User: A phenylalanine sits beside an exposed strand edge on my target, ribosomal large subunit pseudouridine synthase A from Pseudomonadota. How does my minibinder engage it?

Target: MFPIVFQHPDFVVINKPAGISVHRDDNLHGLTAQVAEQLGVSQVWLVHRLDKMTSGLLILALNAKAAAELSGLFAQRNVEKFYIALSDKQPRRKQGKICGDMARSRRGTWKLLTSQQNPAVTQYFSAGTGTGLRLFLLRPATGKTHQIRVALKSEGAVILGDPLYGSAEYGPGEIADRGYLHAWQLRFTYQGMEYQVSALPEAGQCFALSGVLQQLAQWAEPWTLPWPAVRVPAATDDESE

Starting binder: GEILLQKVRVITPRKTVTFRDYLGGGDISLRITPKPNSDSTGVDLAEEALLAELIRYAREINEEMKRRLRQ

Co-folded model of the target and the binder:
């Protein structure tokens, strides 16, 4: 059963569990088929993606017309997205903008380039939590494959528990129970109505630490933070693996 | 940590509808707040239809949660 955060006549927002792929990852059912079965409908449509490791808000359309409209919002970068991540490393900068083209690397990884032809753009703030972990609030302006994971790696602050870019162990006998990246809040306008949706992670021992929850409460309205302006050309090819 | 709060806000030209999950699986609260200086921009029928659906959704979720709590 997938947690339903919000059900609209045209779409549903789920809180996707970590470790579940949005495309076919097993032989029988993908996420969309399982959600359709749960809702008692014949089909739902993907309109954006999250990495397998990533938990959080995922919009699924309930009809083809809504799928086209919502996909258009993501393609035109008309959806404001806020992620949270944890790292056991200190970033080179406590806040900033990470910008660069991305290219495939070995073994399913991606790397950040210095070239800027069609760049991935990620802005972030971060704060210590009093737990030895640093919490990141991230506002990607683009949606490239592994964008946030690679961005934080480039700052020296690999995401705790990331199986491709990081390590499960973060201290003696401390093994991460998940990759710590979560799609926390979405803001968008659909058919003249503005939607603002948020959901906390439902799993991850480190997300439940009181210092982390206290910091999330301070960032409860993340759009009110002083994010610098960014210019990014409209993307027509916005895919994740 | 043991209680996850989920929140949805739907903002229209004349109303804000807020859904809030109460403290780890209580009722979903529905609050509709009229804007004091609303602008009538020609979305009245769609807005009322959406509000009816949101009210129905909130009732369905609350009934499901009550059923789970009475197991």
């Amino acid at each position: 059963m997938f947690p339903i955060v919000f059900q609209h006549p045209d779409f549903v927002v789920i809180n996707k569990p970590a470790g579940i792929s949005v495309h076919r990852d097993d032989n029988l059912h993908g996420l969309t088929a399982q959600v359709a079965e749960q809702l008692g409908v014949s089909q739902v449509w993907l309109v954006h993606r999250l990495d397998k490791m990533t938990s959080g808000l995922l919009i699924l359309a309930l009809n083809a017309k809504a799928a086209a409209e919502l996909s258009g919002l993501f393609a035109q970068r008309n959806v404001e997205k806020f992620y949270i991540a944890l790292s056991d490393k200190q970033p080179r900068r406590k806040q900033g903008k990470i910008c660069g083209d991305m290219a495939r690397s070995r073994r399913g990884t991606w790397k950040l380039l210095t070239s800027q032809q069609n760049p991935a753009v990620t802005q972030y703030f971060s704060a210590g939590t009093g737990t030895g972990l640093r919490l990141f609030l991230l506002r990607p302006a683009t949606g490239k494959t592994h964008q946030i994971r690679v961005a934080l790696k480039s700052e020296g602050a690999v995401i705790l528990g990331d199986p491709l870019y990081g390590s499960a162990e973060y201290g003696p006998g401390e093994i991460a129970d998940r990759g710590y990246l979560h799609a926390w809040q979405l803001r968008f306008t659909y058919q003249g109505m503005e939607y603002q949706v948020s959901a906390l992670p439902e799993a991850g021992q480190c997300f439940a630490l009181s210092g982390v929850l206290q910091q999330l409460a301070q960032w409860a309205e993340p759009w009110t933070l002083p994010w610098p302006a960014v210019r990014v050309p409209a993307a027509t090819d916005d895919e994740s693996e | 940590g043991e209680i996850l709060l989920q929140k949805v806000r739907v903002i229209t030209p004349r109303k804000t509808v807020t859904f809030r999950d109460y403290l780890g699986g209580g009722d979903i609260s529905l609050r509709i707040t009229p804007k004091p200086n609303s602008d009538s921009t020609g979305v009245d029928l769609a807005e009322e239809a959406l509000l009816a659906e949101l009210i129905r959704y909130a009732r369905e979720i609350n009934e499901e949660m009550k059923r789970r709590l009475r197991q």

Reply: All structures and binding changes here are computed from models of the interface, not measured. The binder's first strand pairs with the target's backbone at Glu194, Gln196 and Ser198. That phenylalanine, target Phe6, is surrounded by binder Val8, Val10 and Phe19 from the sheet and Leu54 and Tyr57 from the helix.

User: What does Leu5Ala/Ser40Ala do to the binder?

Reply: Leu5, on the first strand, grazes target Ala199 and Leu200, while loop residue Ser40 has no lasting contact. The mutant is expected to enhance affinity and becomes the current lead. Ala5 makes a backbone hydrogen bond with target Leu200, which may extend the strand pairing, though neither change is tested alone.

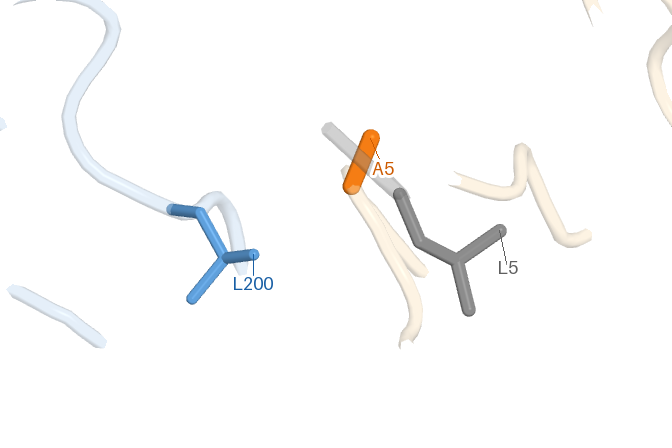
Leu5Ala beside target Leu200, with the old side chain gray, the new one orange and target residues blue. Throughout, dashed lines are the polar contacts of just the one model drawn; some don't hold up in repeat predictions, and the text doesn't count them.

User: And Lys7Ile/Arg9His?

Reply: Lys7 and Arg9 pair with target Ser198 and Gln196, and both form salt bridges to target Glu221. A large reduction in affinity is expected, so the lead stays. No reliable pose emerges, but removing both positive charges near the glutamate could contribute.

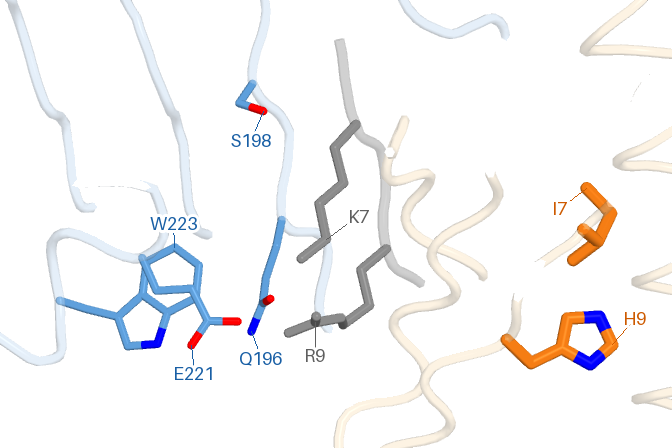
Lys7Ile/Arg9His overlaid on the earlier pose, near target Gln196, Ser198 and Glu221.

User: What about Gln6Met/Tyr57Val?

Reply: Gln6 rests against target Val5 and Ala199, and Tyr57 against target Gln7 and His8. This pair is expected to reduce affinity sharply and is dropped. The binder cannot be placed with confidence; perhaps valine, short and poorly suited to helices, fails to reach the target.

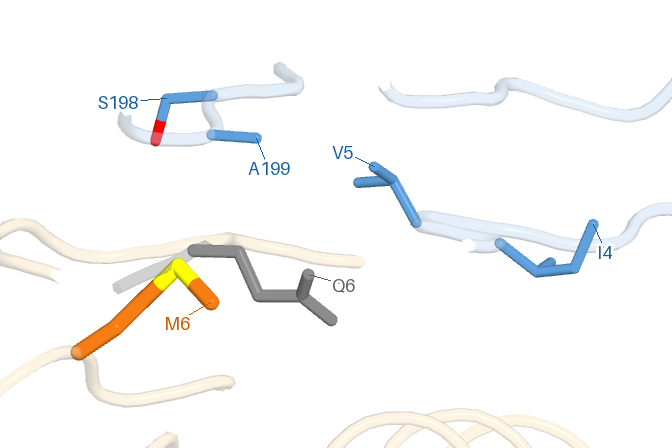
Gln6Met overlaid on the earlier pose, near target Val5 and Ala199.

User: How does Lys7Tyr/Leu23Phe fare?

Reply: Lys7 bonds to target Ser198 and Glu221, while Leu23, on the second strand, touches target Leu200 and Leu213. Expected affinity is greatly enhanced, making this the current lead. Tyr7 keeps the backbone pairing, lies against target Ser198 and hydrogen-bonds to Gln185. Both Glu221 salt bridges disappear, so they seem dispensable. Phe23 has no stable contact, but binder Ile3 shifts onto target Leu200, Leu216 and Ala217, and this hydrophobic repacking may help.

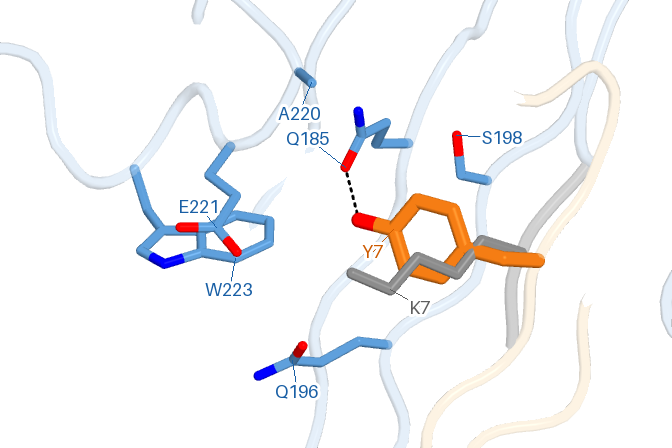
Lys7Tyr among target Gln185, Ser198 and Glu221.

User: What happens with Tyr7Lys/Pro34Glu?

Reply: Tyr7 meets target Gln185 and Ser198; Pro34, on the third strand, has no regular partner. Affinity is expected to stay about level, and the lead is kept. Lys7 and Arg9 regain their bridges to target Glu221, possibly replacing what tyrosine offers. This hints that Phe23 matters to the previous gain, although Glu34 clouds the comparison.

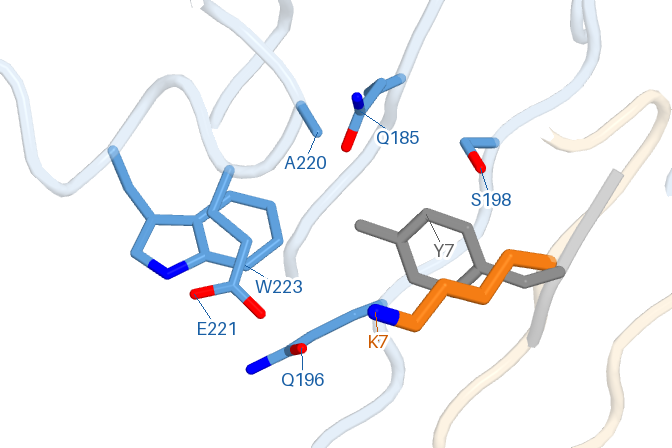
Tyr7Lys among target Gln185, Ser198 and Glu221.

User: And Pro13Val/Leu50Ala?

Reply: Loop residue Pro13 brushes target Gly192, and helix residue Leu50 nestles against target His8, Pro9 and Met193. The mutant is expected to reduce affinity heavily and is set aside. Its pose is uncertain. Alanine probably leaves leucine's space unfilled, though losing proline could also loosen the loop.

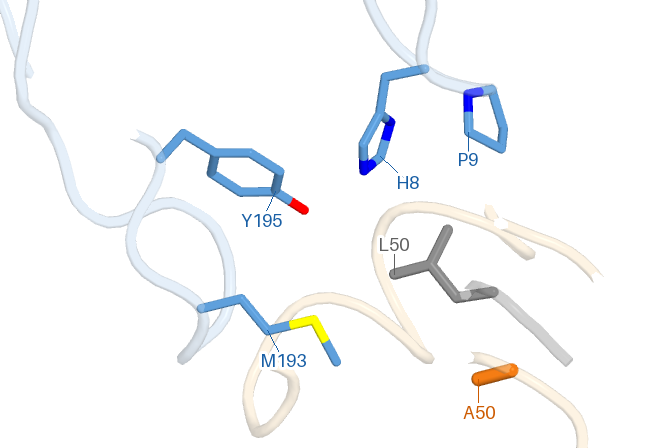
Leu50Ala overlaid on the earlier pose, near target His8, Pro9 and Met193.

User: What of Val10Ile/Leu54Pro?

Reply: Val10 contacts target Phe6 and Tyr195, and Leu54 contacts target Phe6 and His8. Expected affinity falls steeply, so the lead stands. Ile10 additionally reaches target Met193, but binder positions 50, 54 and 57 all lose target His8. Proline lacks the amide hydrogen a helix needs, making helix distortion the likely cause.

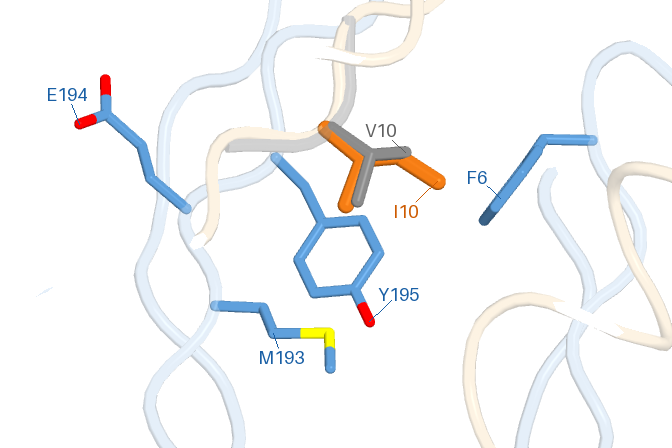
Val10Ile beside target Phe6, Met193 and Tyr195.

User: How about Leu54Phe/Ile61Tyr?

Reply: Both helix residues touch target Phe6, with Leu54 also on target His8 and Ile61 on target Ile4. These changes are expected to reduce affinity greatly, and neither is kept. Phe54 retains only Phe6, Tyr61 finds no steady partner, and binder Tyr57 shifts toward target Val5. The rings may be too bulky for the helix to sit as before.

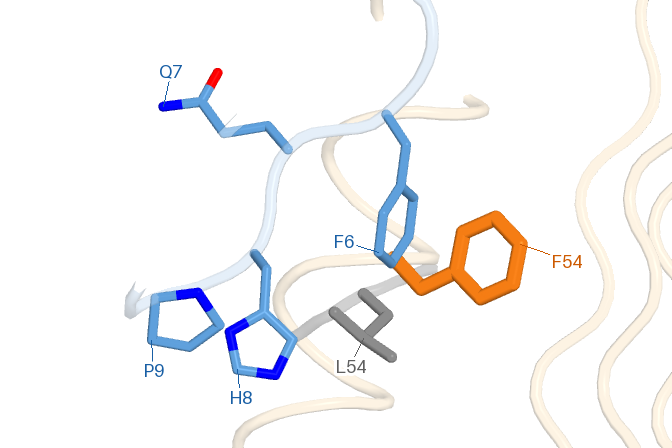
Leu54Phe beside target Phe6 and His8.

User: What does Ala5Leu/Tyr57Arg do?

Reply: Ala5 pairs with the backbone of target Leu200, and Tyr57 lies along target Gln7, His8 and Pro9. Enhanced affinity is expected, and this becomes the current lead. Leu5 now bonds to target Ser198 and contacts Leu200, Leu216 and Ala220, while Arg57 still reaches target Gln7 and Pro9. Added hydrophobic burial may help, but an earlier gain accompanies removing Leu5, so context or arginine could be responsible.

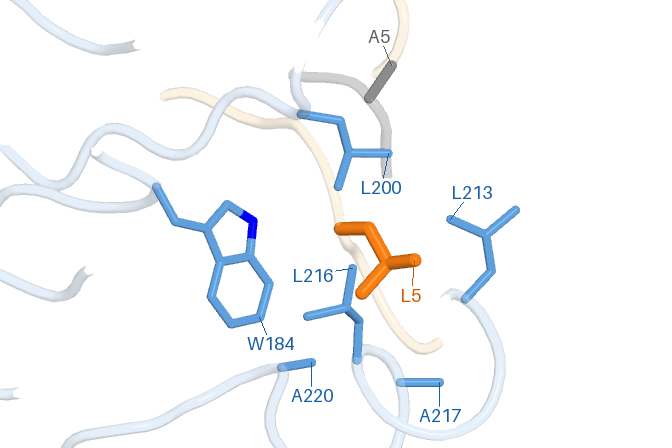
Ala5Leu near target Leu200, Leu216 and Ala220, with the old binder overlaid on the new pose.

User: And Gln6Ser/Val8Glu?

Reply: Gln6 touches target Ala199 and hydrogen-bonds to the Leu200 backbone; Val8 sits against target Phe6 and Val197. The pair is expected to reduce affinity severely and is discarded. There is no trustworthy pose, but burying a carboxylate against nonpolar residues is probably costly, and serine lacks glutamine's reach.

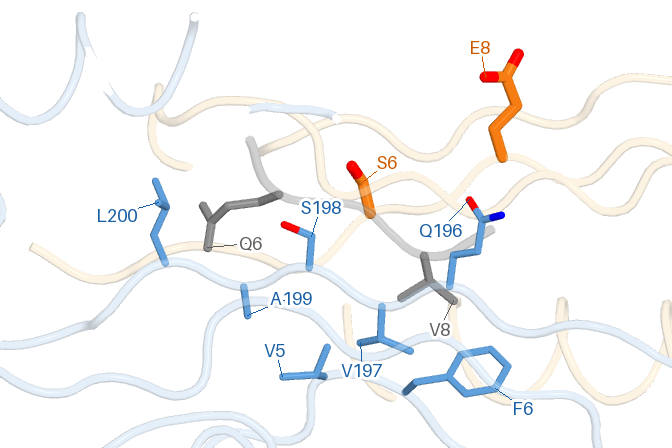
Gln6Ser/Val8Glu overlaid on the earlier pose, near target Phe6, Val197 and Ala199.

User: What about Tyr7Leu/Ile11Lys?

Reply: Tyr7 engages target Gln185, Gln196 and Ser198, while Ile11 pairs with and leans on target Glu194. Much lower affinity is expected, leaving the lead in place. No dependable pose explains why. Lysine might seem suited to a neighboring glutamate, but losing the strand-favoring isoleucine could outweigh that attraction.

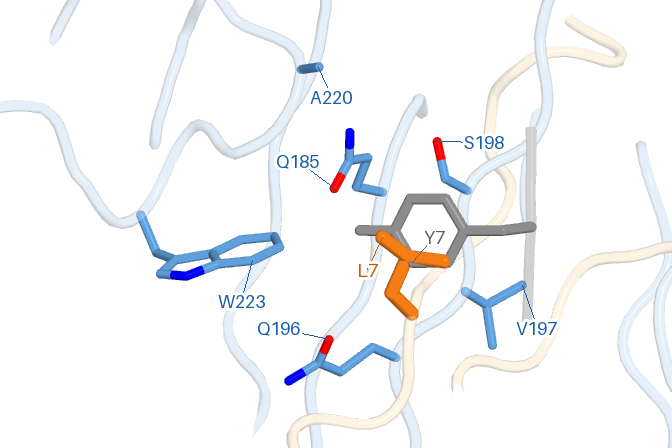
Tyr7Leu overlaid on the earlier pose, near target Gln185, Gln196 and Ser198.

User: How does Phe23Met/Pro34Glu fare?

Reply: In the current lead, Phe23 touches target Val5 and Ala199, and Pro34 has no persistent contact. The mutant is expected to enhance affinity and takes over as lead. Neither new side chain steadily meets the target, so direct contacts do not explain the gain. Elsewhere, binder Leu5 pairs with the backbone of target Leu200, and binder Gln6 and Ile61 reach target Val5, suggesting a subtle reseating.

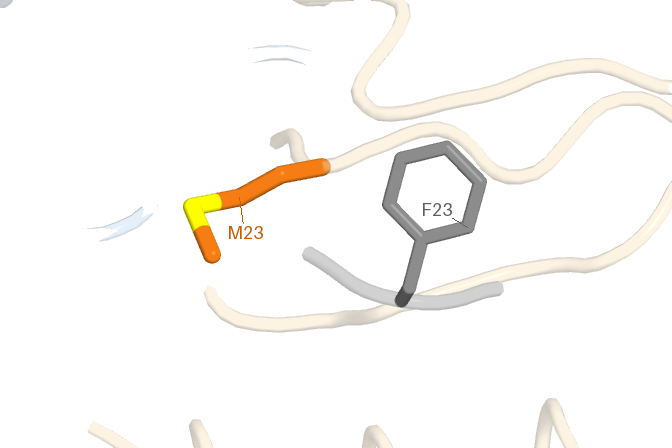
Phe23Met, with the old binder overlaid on the new pose and no target residue near enough to draw.

User: And Tyr7Phe/Ile61Val?

Reply: Tyr7 hydrogen-bonds to target Gln185, and Ile61 covers target Ile4, Val5 and Phe6. Expected affinity hardly moves, so the lead remains. Phe7 rests on target Gln185, Gln196 and Ser198 with its backbone pairing intact, while Val61 trades target Phe6 for Gln7. The tyrosine hydroxyl appears optional.

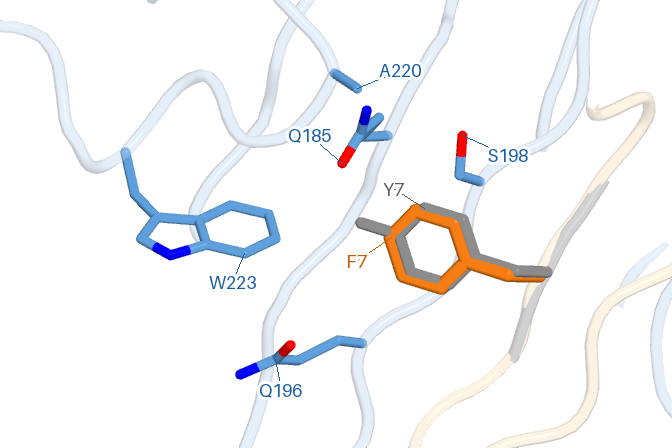
Tyr7Phe among target Gln185, Gln196 and Ser198.

User: What happens with Ile11Val/Glu64Asp?

Reply: Ile11 lies against target Glu194, and helix residue Glu64 skims target Met1 and Ile4. This mutant is expected to reduce affinity and is not adopted. Val11 keeps the backbone bond but loses the packing, and Asp64 has no stable contact. Either the shorter strand side chain or aspartate's weaker helix preference could account for it.

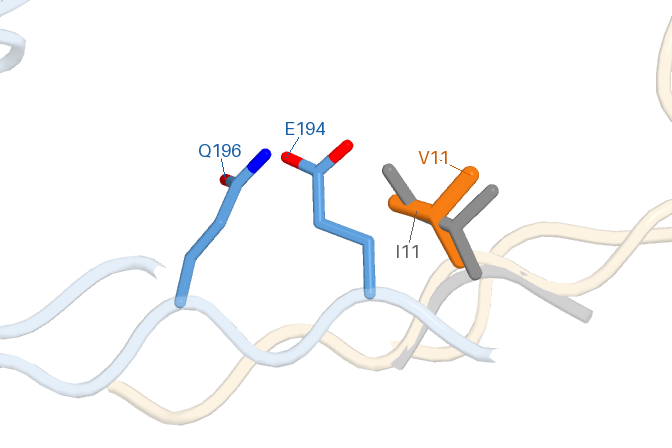
Ile11Val beside target Glu194 and Gln196.

User: How about Tyr7Leu/Leu54Gln?

Reply: Tyr7 meets target Gln185 and Ser198, and Leu54 meets target Phe6 and His8. Affinity is expected to be essentially unchanged, and the lead holds. Leu7 keeps only the backbone pairing, while Gln54 still touches target Phe6. Tolerance of Leu7 here points toward Ile11Lys as the trouble in Tyr7Leu/Ile11Lys, although the backgrounds differ.

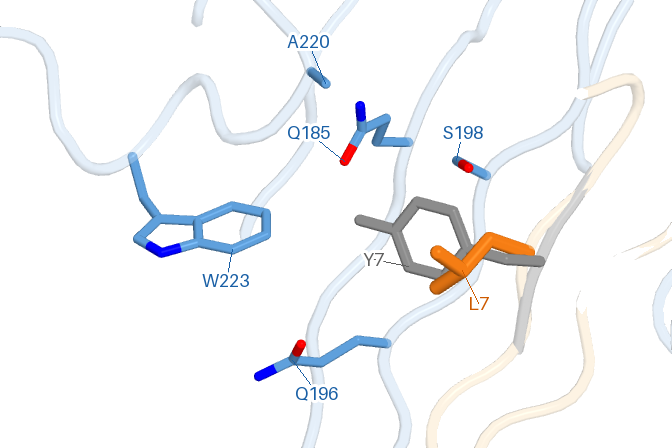
Tyr7Leu among target Gln185, Gln196 and Ser198.

User: And Ile61Leu/Leu69Met?

Reply: Ile61 covers target Ile4, Val5 and Phe6, while Leu69, near the helix end, just reaches target Glu202. No appreciable shift in affinity is expected, so the lead is retained. Leu61 keeps target Ile4 and Phe6, and Met69 settles against target Glu202. These conservative changes probably preserve the overall fit.

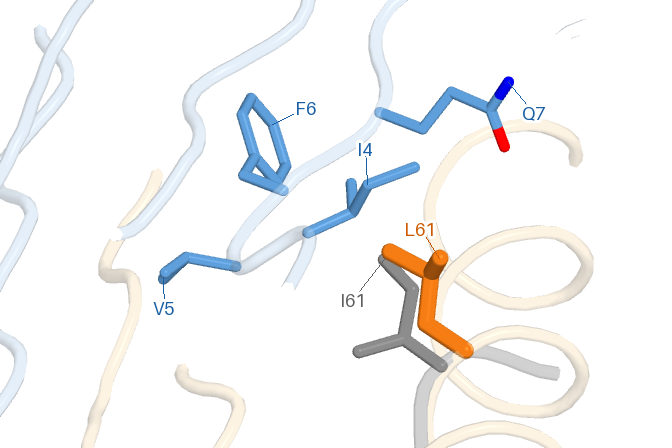
Ile61Leu beside target Ile4, Val5 and Phe6.

User: Which design ranks highest, and what does this target want?

Reply: The best carries Lys7Tyr/Leu23Met/Pro34Glu/Ser40Ala/Tyr57Arg, which together are expected to enhance affinity greatly over the start.

Its sequence is: GEILLQYVRVITPRKTVTFRDYMGGGDISLRITEKPNSDATGVDLAEEALLAELIRRAREINEEMKRRLRQ

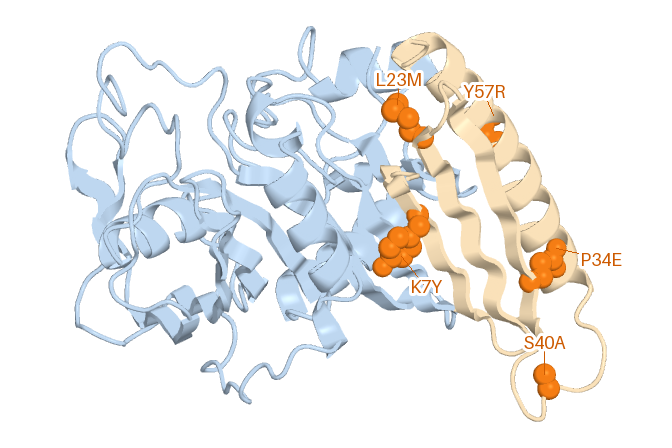
The whole final complex, target pale blue and binder pale orange, with side chains that differ from the start as orange spheres.

The predictions favor a binder strand whose positions 5, 7, 9 and 11 pair with the backbone of target Leu200, Ser198, Gln196 and Glu194. Along it, they favor nonpolar side chains at 8 and 10 against target Phe6, and isoleucine at 11. Position 7 accepts tyrosine, phenylalanine, lysine or leucine in at least some backgrounds. Binder Gln6 and Arg9 are safest retained, though neither is changed alone.

On the binder's helix, the predictions favor leucine at 50 against target His8, Pro9 and Met193, a medium side chain such as leucine or glutamine at 54, a long one such as arginine at 57, and an aliphatic one at 61. Because the changes come in pairs, the warnings are inferences: avoid charge at 8, lysine at 11, short side chains at 50 or 57, proline within the helix, and aromatic rings together at 54 and 61.